# Fitting a nanobody to a charged, helical face of acylphosphatase

An exposed protein surface makes two demands on a binder. Its charged groups are comfortable in water and need good partners if they are to be buried, while its hydrocarbon groups need a close fit. The site here, on an acylphosphatase from Actinomycetes, poses both problems, with a small nonpolar patch lying among acidic and basic side chains. The binder is a 119-residue nanobody. All structures and binding outcomes below are computed, with none measured at the bench.

Target: MADQSADRPAPSRGCTTGRLLRVSGRVQGVFFRASTQSEAEDLSLTGWVRNTDQGDVEVLIGGQGPAVDALIRWCHRGPEKARVDHVDERGATDEELASLPASGFEIRR

Starting nanobody: QVQLVESGGGLVQAGGSLRLSCAASGSISNILVMGWYRQAPGKQRELVATIDFAGSTKYADSVKGRFTISRDNAKNTVYLQMNSLKPEDTAVYYCRHILAAPDGTIRYWGQGTQVTVSS

Predicted complex (target, then binder):
Amino acid sequence: MADQSADRPAPSRGCTTGRLLRVSGRVQGVFFRASTQSEAEDLSLTGWVRNTDQGDVEVLIGGQGPAVDALIRWCHRGPEKARVDHVDERGATDEELASLPASGFEIRR
Amino acid sequence: QVQLVESGGGLVQAGGSLRLSCAASGSISNILVMGWYRQAPGKQRELVATIDFAGSTKYADSVKGRFTISRDNAKNTVYLQMNSLKPEDTAVYYCRHILAAPDGTIRYWGQGTQVTVSS
Repeated sequence: MADQSADRPAPSRGCTTGRLLRVSGRVQGVFFRASTQSEAEDLSLTGWVRNTDQGDVEVLIGGQGPAVDALIRWCHRGPEKARVDHVDERGATDEELASLPASGFEIRR
Repeated sequence: QVQLVESGGGLVQAGGSLRLSCAASGSISNILVMGWYRQAPGKQRELVATIDFAGSTKYADSVKGRFTISRDNAKNTVYLQMNSLKPEDTAVYYCRHILAAPDGTIRYWGQGTQVTVSS
């Protein structure tokens, strides 16, 4: 089993992990969506990122557990101009998992 | 802390094959993705292929069916088998590793190896 000790114990190995994030703070208008897409694509993750009407950024992430965890850690920091106050995360629902793009990471409205 | 060294480049006629290797030195743990990029003169560096921790691969459309990425975890080495080479494949090929880090990821690049495909 690969060592994943930088963070908490990983979930089940070899499974696609789905997580939904709501990122709050000064996170819109700072290239958060474009930066998240770039990071996710480098990590071979699928999913999407969008701005919400409430001023947050919402991210649906699918892929290998360690890579998903790395993107979540990045979202706690965000791009240079962002100030991330909080990242609320939960497991993706079955409907959300089914809705993941087959490949790539999308910016959505 | 980690150094990536590419090898296997060279001059080859169109239709030929080359195999690139990228060996990593130093203490390597928490590798998330390994990949190959290339840059032709006057062009931006572009993705060629990646392989993730689980062995899932991704290829640029221009190389699908001709190039194969693979890895040897015991040797900390990633390979790119390049078949049916074309003059437009001429470029410097760079290896990149992405590792997990406390604040996200750390990226390491190799120094590049030249591939020249003649007509």

Residues are numbered sequentially along each chain, without an antibody numbering scheme.

The site is mostly helical. In the starting model, the nanobody's first binding loop, CDR1, rests Leu32 on the target's Leu43 and Pro66, and Val33 on Leu43. From CDR2, Ala54 lies against the target's Gln64, and Lys58 hydrogen-bonds to the backbone of its Glu41. CDR3 supplies salt bridges, from Arg96 to the target's Asp42 and from Arg107 to both Glu39 and Asp42. In the same loop, Ile98 leans on Asp42, Thr105 leans on Leu43, and the Ala101 backbone hydrogen-bonds to the target's Arg73.

Each mutant is built on and compared with the template, the best design up to that point. All substitutions are in the nanobody.

## Histidine in place of Ala54, tyrosine in place of Ile98, histidine in place of Arg107

This mutant badly underperforms in silico, and no reliable complex emerges. In the template, Arg107 pairs with two target carboxylates, Glu39 and Asp42. Histidine is shorter and mostly neutral, so it is probably a poor stand-in. The new rings at 54 and 98 could also crowd the target's Gln64 and Asp42.

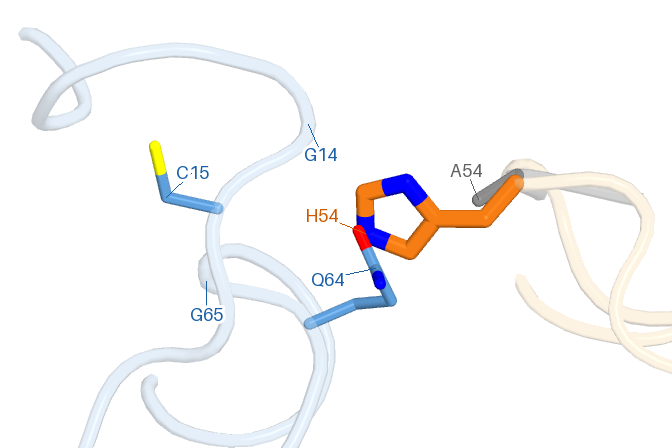
Histidine in place of Ala54, laid onto the template's pose near target Cys15, Gln64 and Gly65, with the old side chain gray, the new one orange and target residues blue. In every panel, a dashed line is a polar contact in that particular model; a bond that most other predictions lack is treated as absent in the text.

## Tyrosine in place of Val33, Thr50 and Arg96

Predicted affinity falls steeply, and the binding mode becomes uncertain. Tyrosine cannot reproduce the salt bridge from Arg96 to the target's Asp42. Large rings also replace compact side chains where Val33 meets the target's Leu43 and Thr50 grazes its Ser44, so either lost charge or crowding could be responsible.

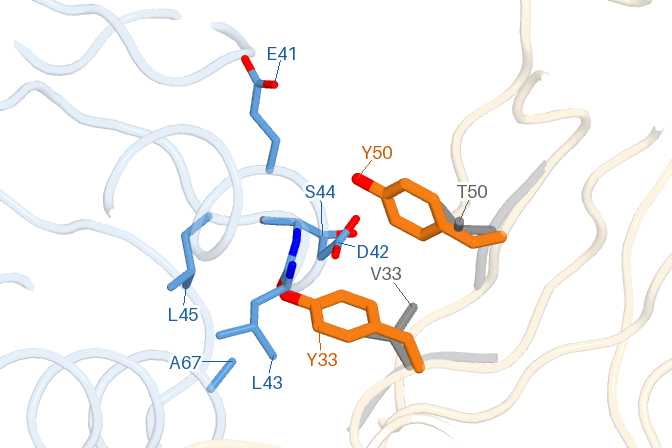
Tyrosine in place of Val33 and Thr50, overlaid on the template's pose beside target Asp42, Leu43 and Ser44.

## Tyrosine in place of Asp52, aspartate in place of Pro102, methionine in place of Gly104

The modelled interaction gets much weaker, with no dependable pose. The original residues make only light contact: Asp52 with the target's Ser44 and Gln64, Pro102 with Arg73, and Gly104 with Ala70, Arg73 and Trp74. Light contact need not mean spare room, however, and replacing proline and glycine may also reshape CDR3.

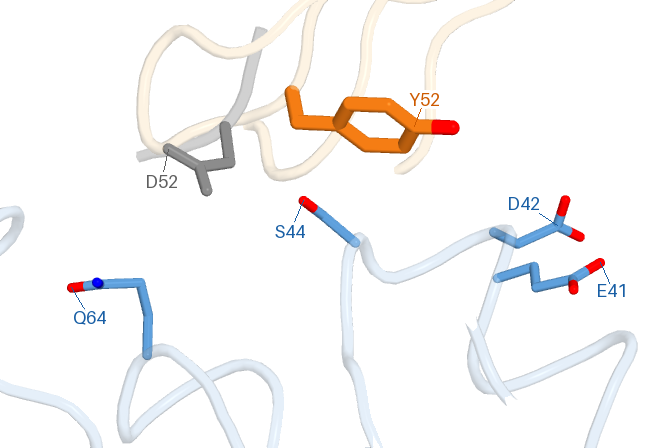
Tyrosine in place of Asp52, with target Glu41, Asp42, Ser44 and Gln64.

## Isoleucine in place of Val33, proline in place of Ala100 and Asp103

These substitutions are predicted to be very harmful, leaving the nanobody without a convincing placement. Ala100 and Asp103 only brush the region around the target's Arg73, but two more prolines could restrict the loop that bonds to it. Isoleucine adds just one carbon against the target's Leu43, and its share of the loss is unknown.

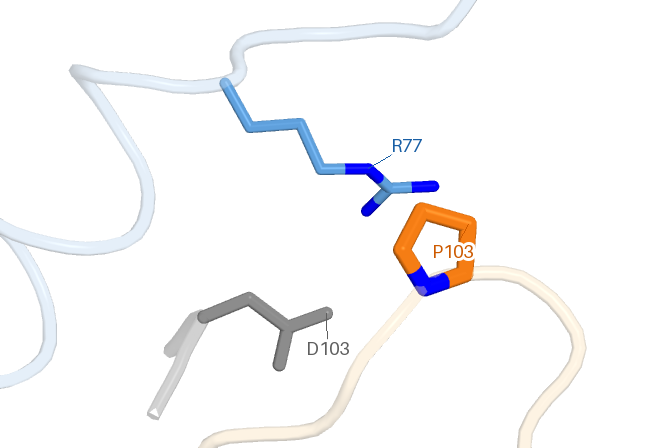
Proline in place of Asp103, superimposed on the template's pose near target Arg77.

## Glutamate in place of Ala100, glutamine in place of Pro102, tryptophan in place of Thr105

The mutant underperforms by a wide margin in silico and yields no trustworthy complex. Thr105 sits directly against the target's Leu43, where tryptophan may be too bulky. Ala100 and Pro102 skim the target's Arg73, and any attraction from the new glutamate fails to rescue the combination.

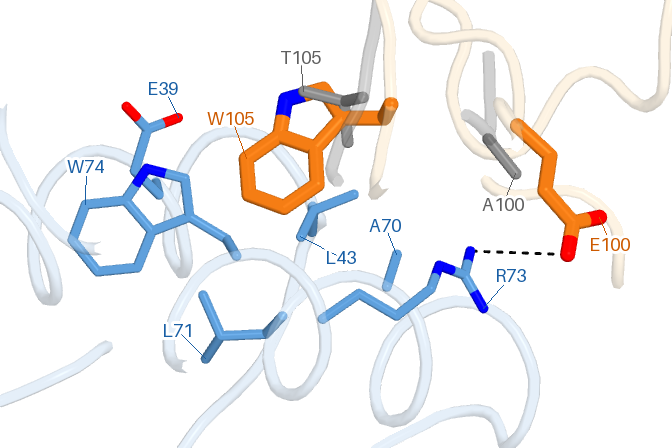
Tryptophan in place of Thr105 and glutamate in place of Ala100, with target residues including Glu39, Leu43, Arg73 and Trp74.

## Serine in place of Thr105, valine in place of Ile106

Predicted affinity rises, and this mutant becomes the template. Each substitution removes one carbon. Where threonine pressed on the target's Leu43, serine only grazes Leu43 and Glu39, while residue 106 makes no lasting target contact in either form. Next door, the Gly104 backbone gains a hydrogen bond to the target's Arg73. The trimmed loop may settle more comfortably, though neither substitution can be credited alone.

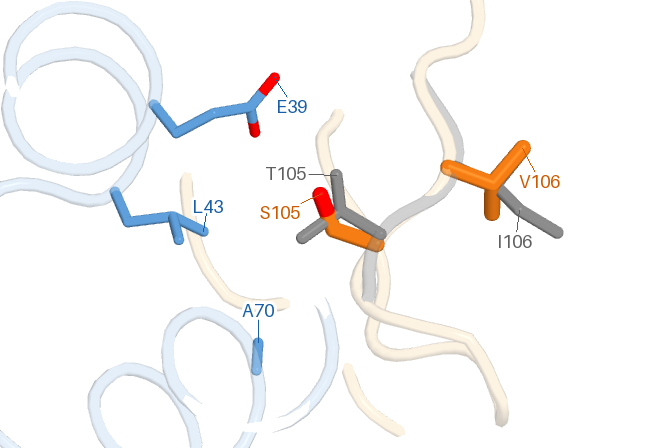
Serine in place of Thr105 and valine in place of Ile106, with target Glu39, Leu43 and Ala70.

## Aspartate in place of Leu32 and Ser105, leucine in place of Arg107

The modelled interaction weakens drastically, and no clear pose remains. Leu32 had covered the target's Leu43, Pro66 and Ala67, a nonpolar surface with little to offer a carboxylate. Meanwhile, leucine at 107 forfeits the salt bridges to the target's Glu39 and Asp42, and aspartate at 105 would bring a like charge near Glu39.

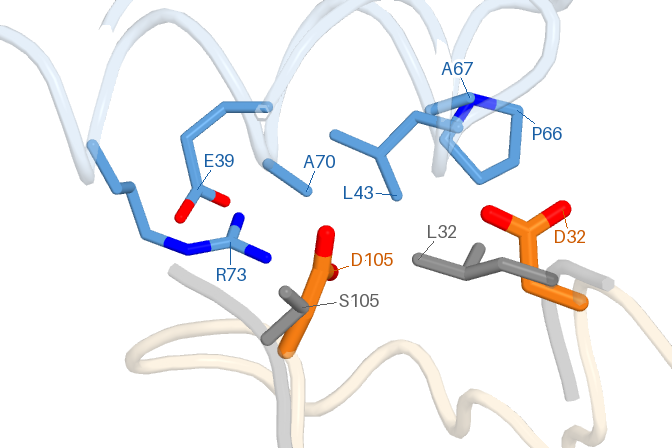
Aspartate in place of Leu32 and Ser105, laid onto the template's pose with target residues including Glu39, Leu43, Pro66 and Ala67.

## Leucine in place of Ile31, serine in place of Met34, isoleucine in place of Leu99

This trio is predicted to be helpful, and all three substitutions join the template. None of these CDR1 and CDR3 positions touches the target consistently, before or after, so the contacts do not explain the gain. An indirect effect on loop shape is possible, since each adjoins a residue that does touch.

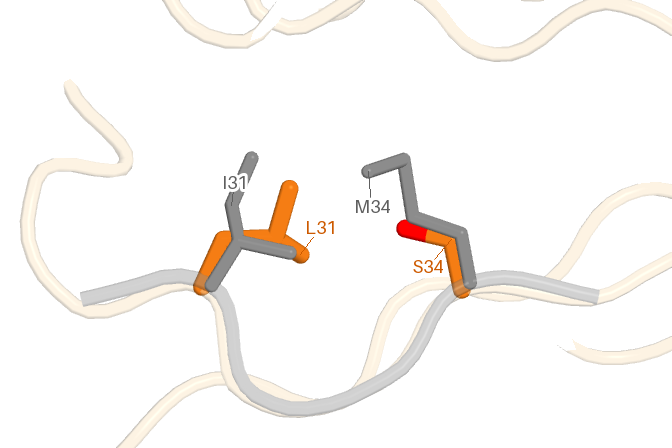
Leucine in place of Ile31 and serine in place of Met34, with no target residue close enough to be drawn.

## Asparagine in place of Asp52, phenylalanine in place of Pro102, aspartate in place of Gly104

Predicted affinity drops sharply, and the model finds no reliable binding mode. The template's Gly104 bonds to the target's Arg73 through its backbone, and adding a side chain, even an oppositely charged one, may disturb that geometry. The mutant also gives up the rigid Pro102 beside Arg73 and the charge of Asp52 near the target's Ser44.

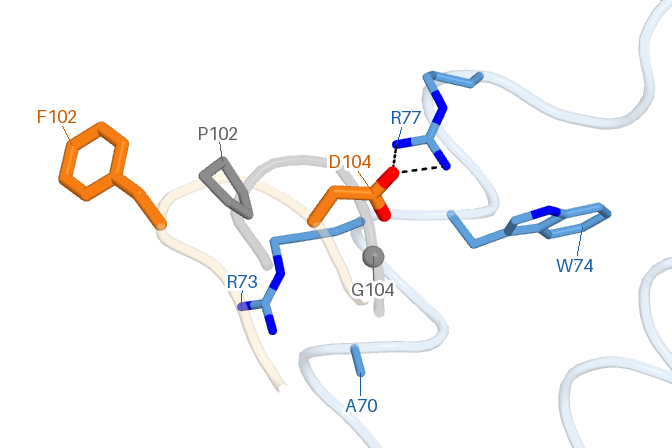
Aspartate in place of Gly104 and phenylalanine in place of Pro102, with target Ala70, Arg73, Trp74 and Arg77.

## Tyrosine in place of Phe53 and Asp103

The pair underperforms in silico, although both rings find something to lean on. Phe53 rested on the target's Pro66, and Tyr53 reaches Gln64 as well. Tyr103 lies against the target's Arg77, which aspartate only skimmed. However, the hydrogen bond from Gly104 to the target's Arg73 disappears, which may outweigh the added packing.

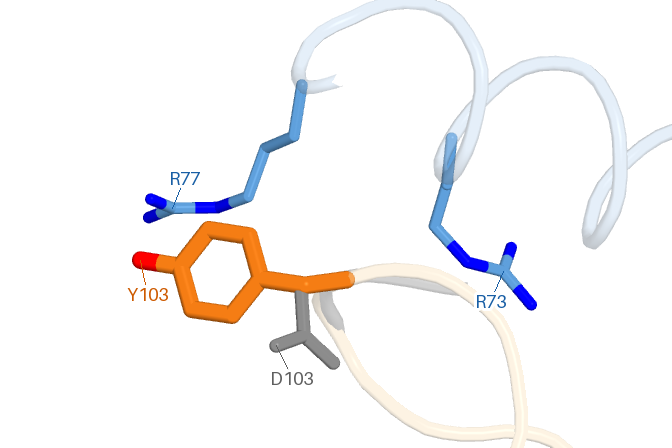
Tyrosine in place of Asp103, with target Arg73 and Arg77.

## Asparagine in place of Asp52, glycine in place of Ala54, proline in place of Asp103

The modelled interaction is far weaker, though a pose survives. Asn52 and Pro103 make only glancing contacts, like the aspartates they replace, and Gly54 loosens the contact with the target's Gln64. The Ala101 backbone also loses its hydrogen bond to the target's Arg73, perhaps because a second consecutive proline distorts the loop.

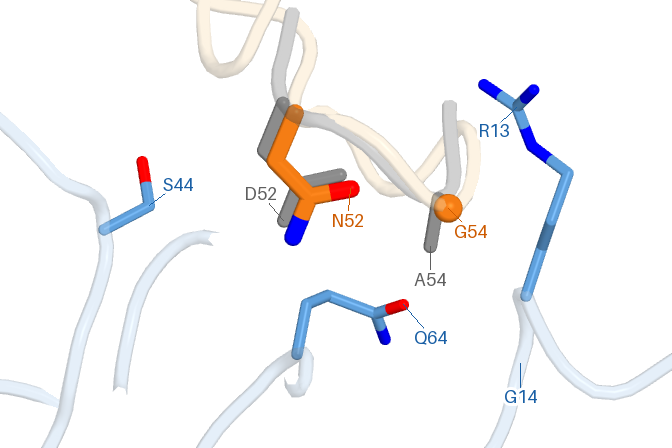
Glycine in place of Ala54 and asparagine in place of Asp52, with target Arg13, Gly14, Ser44 and Gln64.

## Leucine in place of Asp52, threonine in place of Pro102, glycine in place of Asp103

Predicted affinity falls. Yet Leu52 settles against the target's Ser44 and Gln64, and new backbone hydrogen bonds link Gly103 to the target's Arg77 and Ala54 to Gln64. Thr102 brushes Arg73 much as proline did. These contacts do not account for the decline, though a floppier CDR3 or the loss of Asp52 might.

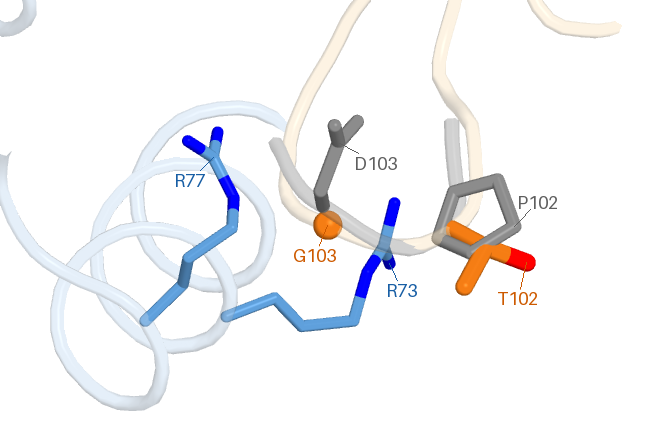
Glycine in place of Asp103 and threonine in place of Pro102, with the template laid onto the new pose near target Arg73 and Arg77.

## Tyrosine in place of Val33 and Arg96, proline in place of Gly104

The combination is predicted to be severely harmful and gives no credible complex. It puts three contacts with the target at risk: Val33 on Leu43, the Arg96 salt bridge to Asp42, and the Gly104 bond to Arg73. Proline is an especially drastic replacement for glycine, exchanging the freest backbone for the most constrained.

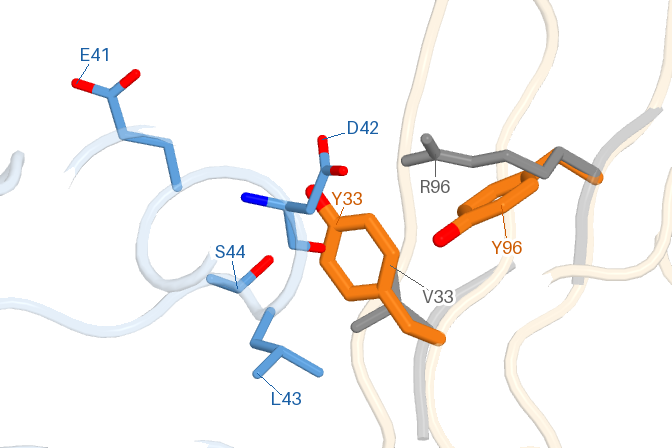
Tyrosine in place of Val33 and Arg96, overlaid on the template's pose with target Glu41, Asp42, Leu43 and Ser44.

## Histidine in place of Leu32, isoleucine in place of Asp52, aspartate in place of Gly104

In silico, this mutant greatly underperforms, with no settled pose. A polar ring probably suits the target's Leu43 and Pro66 less well than leucine does. The other substitutions again remove Asp52 from beside the target's Ser44 and burden the Arg73-bonding glycine with a side chain.

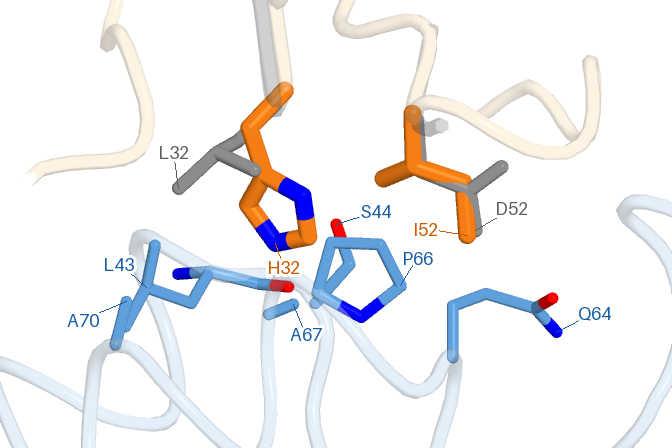
Histidine in place of Leu32 and isoleucine in place of Asp52, superimposed on the template's pose with target residues including Leu43, Ser44, Gln64 and Pro66.

## Glycine in place of Ala54, aspartate in place of Ala101, tyrosine in place of Asp103

The modelled interaction gets stronger, making this the new template. Asp101 keeps the backbone hydrogen bond to the target's Arg73, Tyr103 lightly touches Arg73 and Trp74, and Gly54 eases away from Gln64. Moving the negative charge to 101 may complement Arg73, although no salt bridge appears. Gly54 and Tyr103 each featured in a weaker mutant, but Asp101 is never tested alone, so the credit belongs to the set.

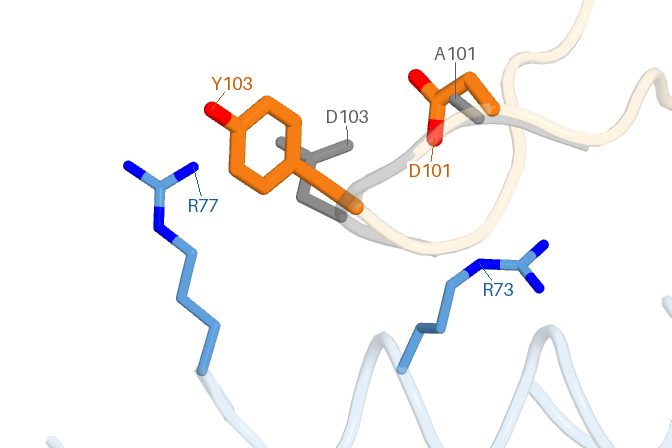
Tyrosine in place of Asp103 and aspartate in place of Ala101, with target Arg73 and Arg77.

## Alanine in place of Asp52, aspartate in place of Ser105

Predicted affinity plunges, and the pose can no longer be trusted. Ser105 skirts the target's Glu39 and Leu43, where aspartate would plausibly face both repulsion and partial burial. Alanine removes the polar group beside the target's Ser44 and Gln64. Either change could be to blame.

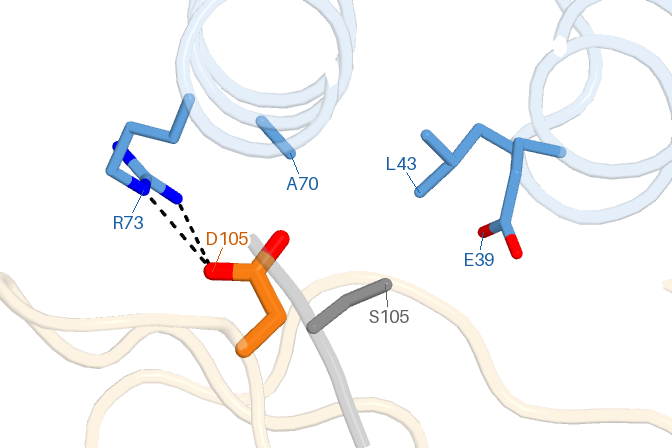
Aspartate in place of Ser105, with target Glu39, Leu43, Ala70 and Arg73.

## The final design

The best design is the last template, which far outperforms the starting nanobody in silico and has a confidently modelled interface. It carries Leu31, Ser34, Gly54, Ile99, Asp101, Tyr103, Ser105 and Val106.

Final nanobody: QVQLVESGGGLVQAGGSLRLSCAASGSISNLLVSGWYRQAPGKQRELVATIDFGGSTKYADSVKGRFTISRDNAKNTVYLQMNSLKPEDTAVYYCRHIIADPYGSVRYWGQGTQVTVSS

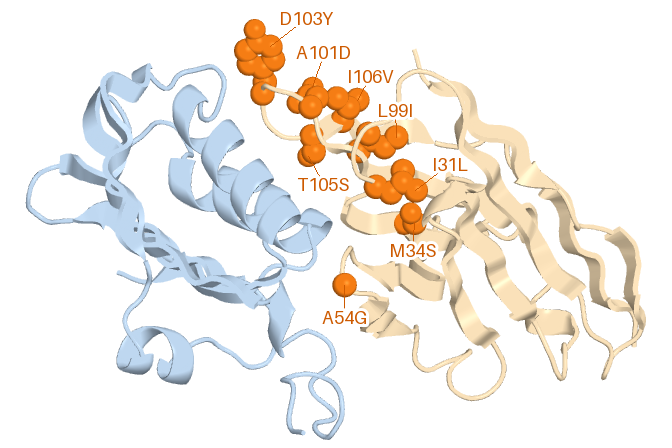
The final complex, with the target pale blue, the nanobody pale orange and side chains that differ from the start shown as orange spheres.

## What this target wants

Because the substitutions come in groups, these preferences are inferences. The predictions favor arginines at binder positions 96 and 107 to meet the target's acidic Glu39 and Asp42, with Ile98 alongside. They favor nonpolar cover for the target's Leu43 and Pro66, supplied by Leu32, a compact Val33 and Phe53, which also reaches Gln64.

At the target's Arg73, the preferred arrangement is a CDR3 that hydrogen-bonds through the backbone at 101 and 104, with aspartate, proline, tyrosine and glycine at 101 to 104 and a small, neutral serine at 105. Asp52 also looks worth keeping despite its light contacts, since every mutant replacing it is predicted to bind more weakly.

The models argue against polar residues at 32, larger ones at 33, any side chain at 104, bulk or negative charge at 105, and extra prolines in CDR3. Above all, they favor preserving the salt bridges, the nonpolar cover and the bonds to Arg73 over simply adding contact.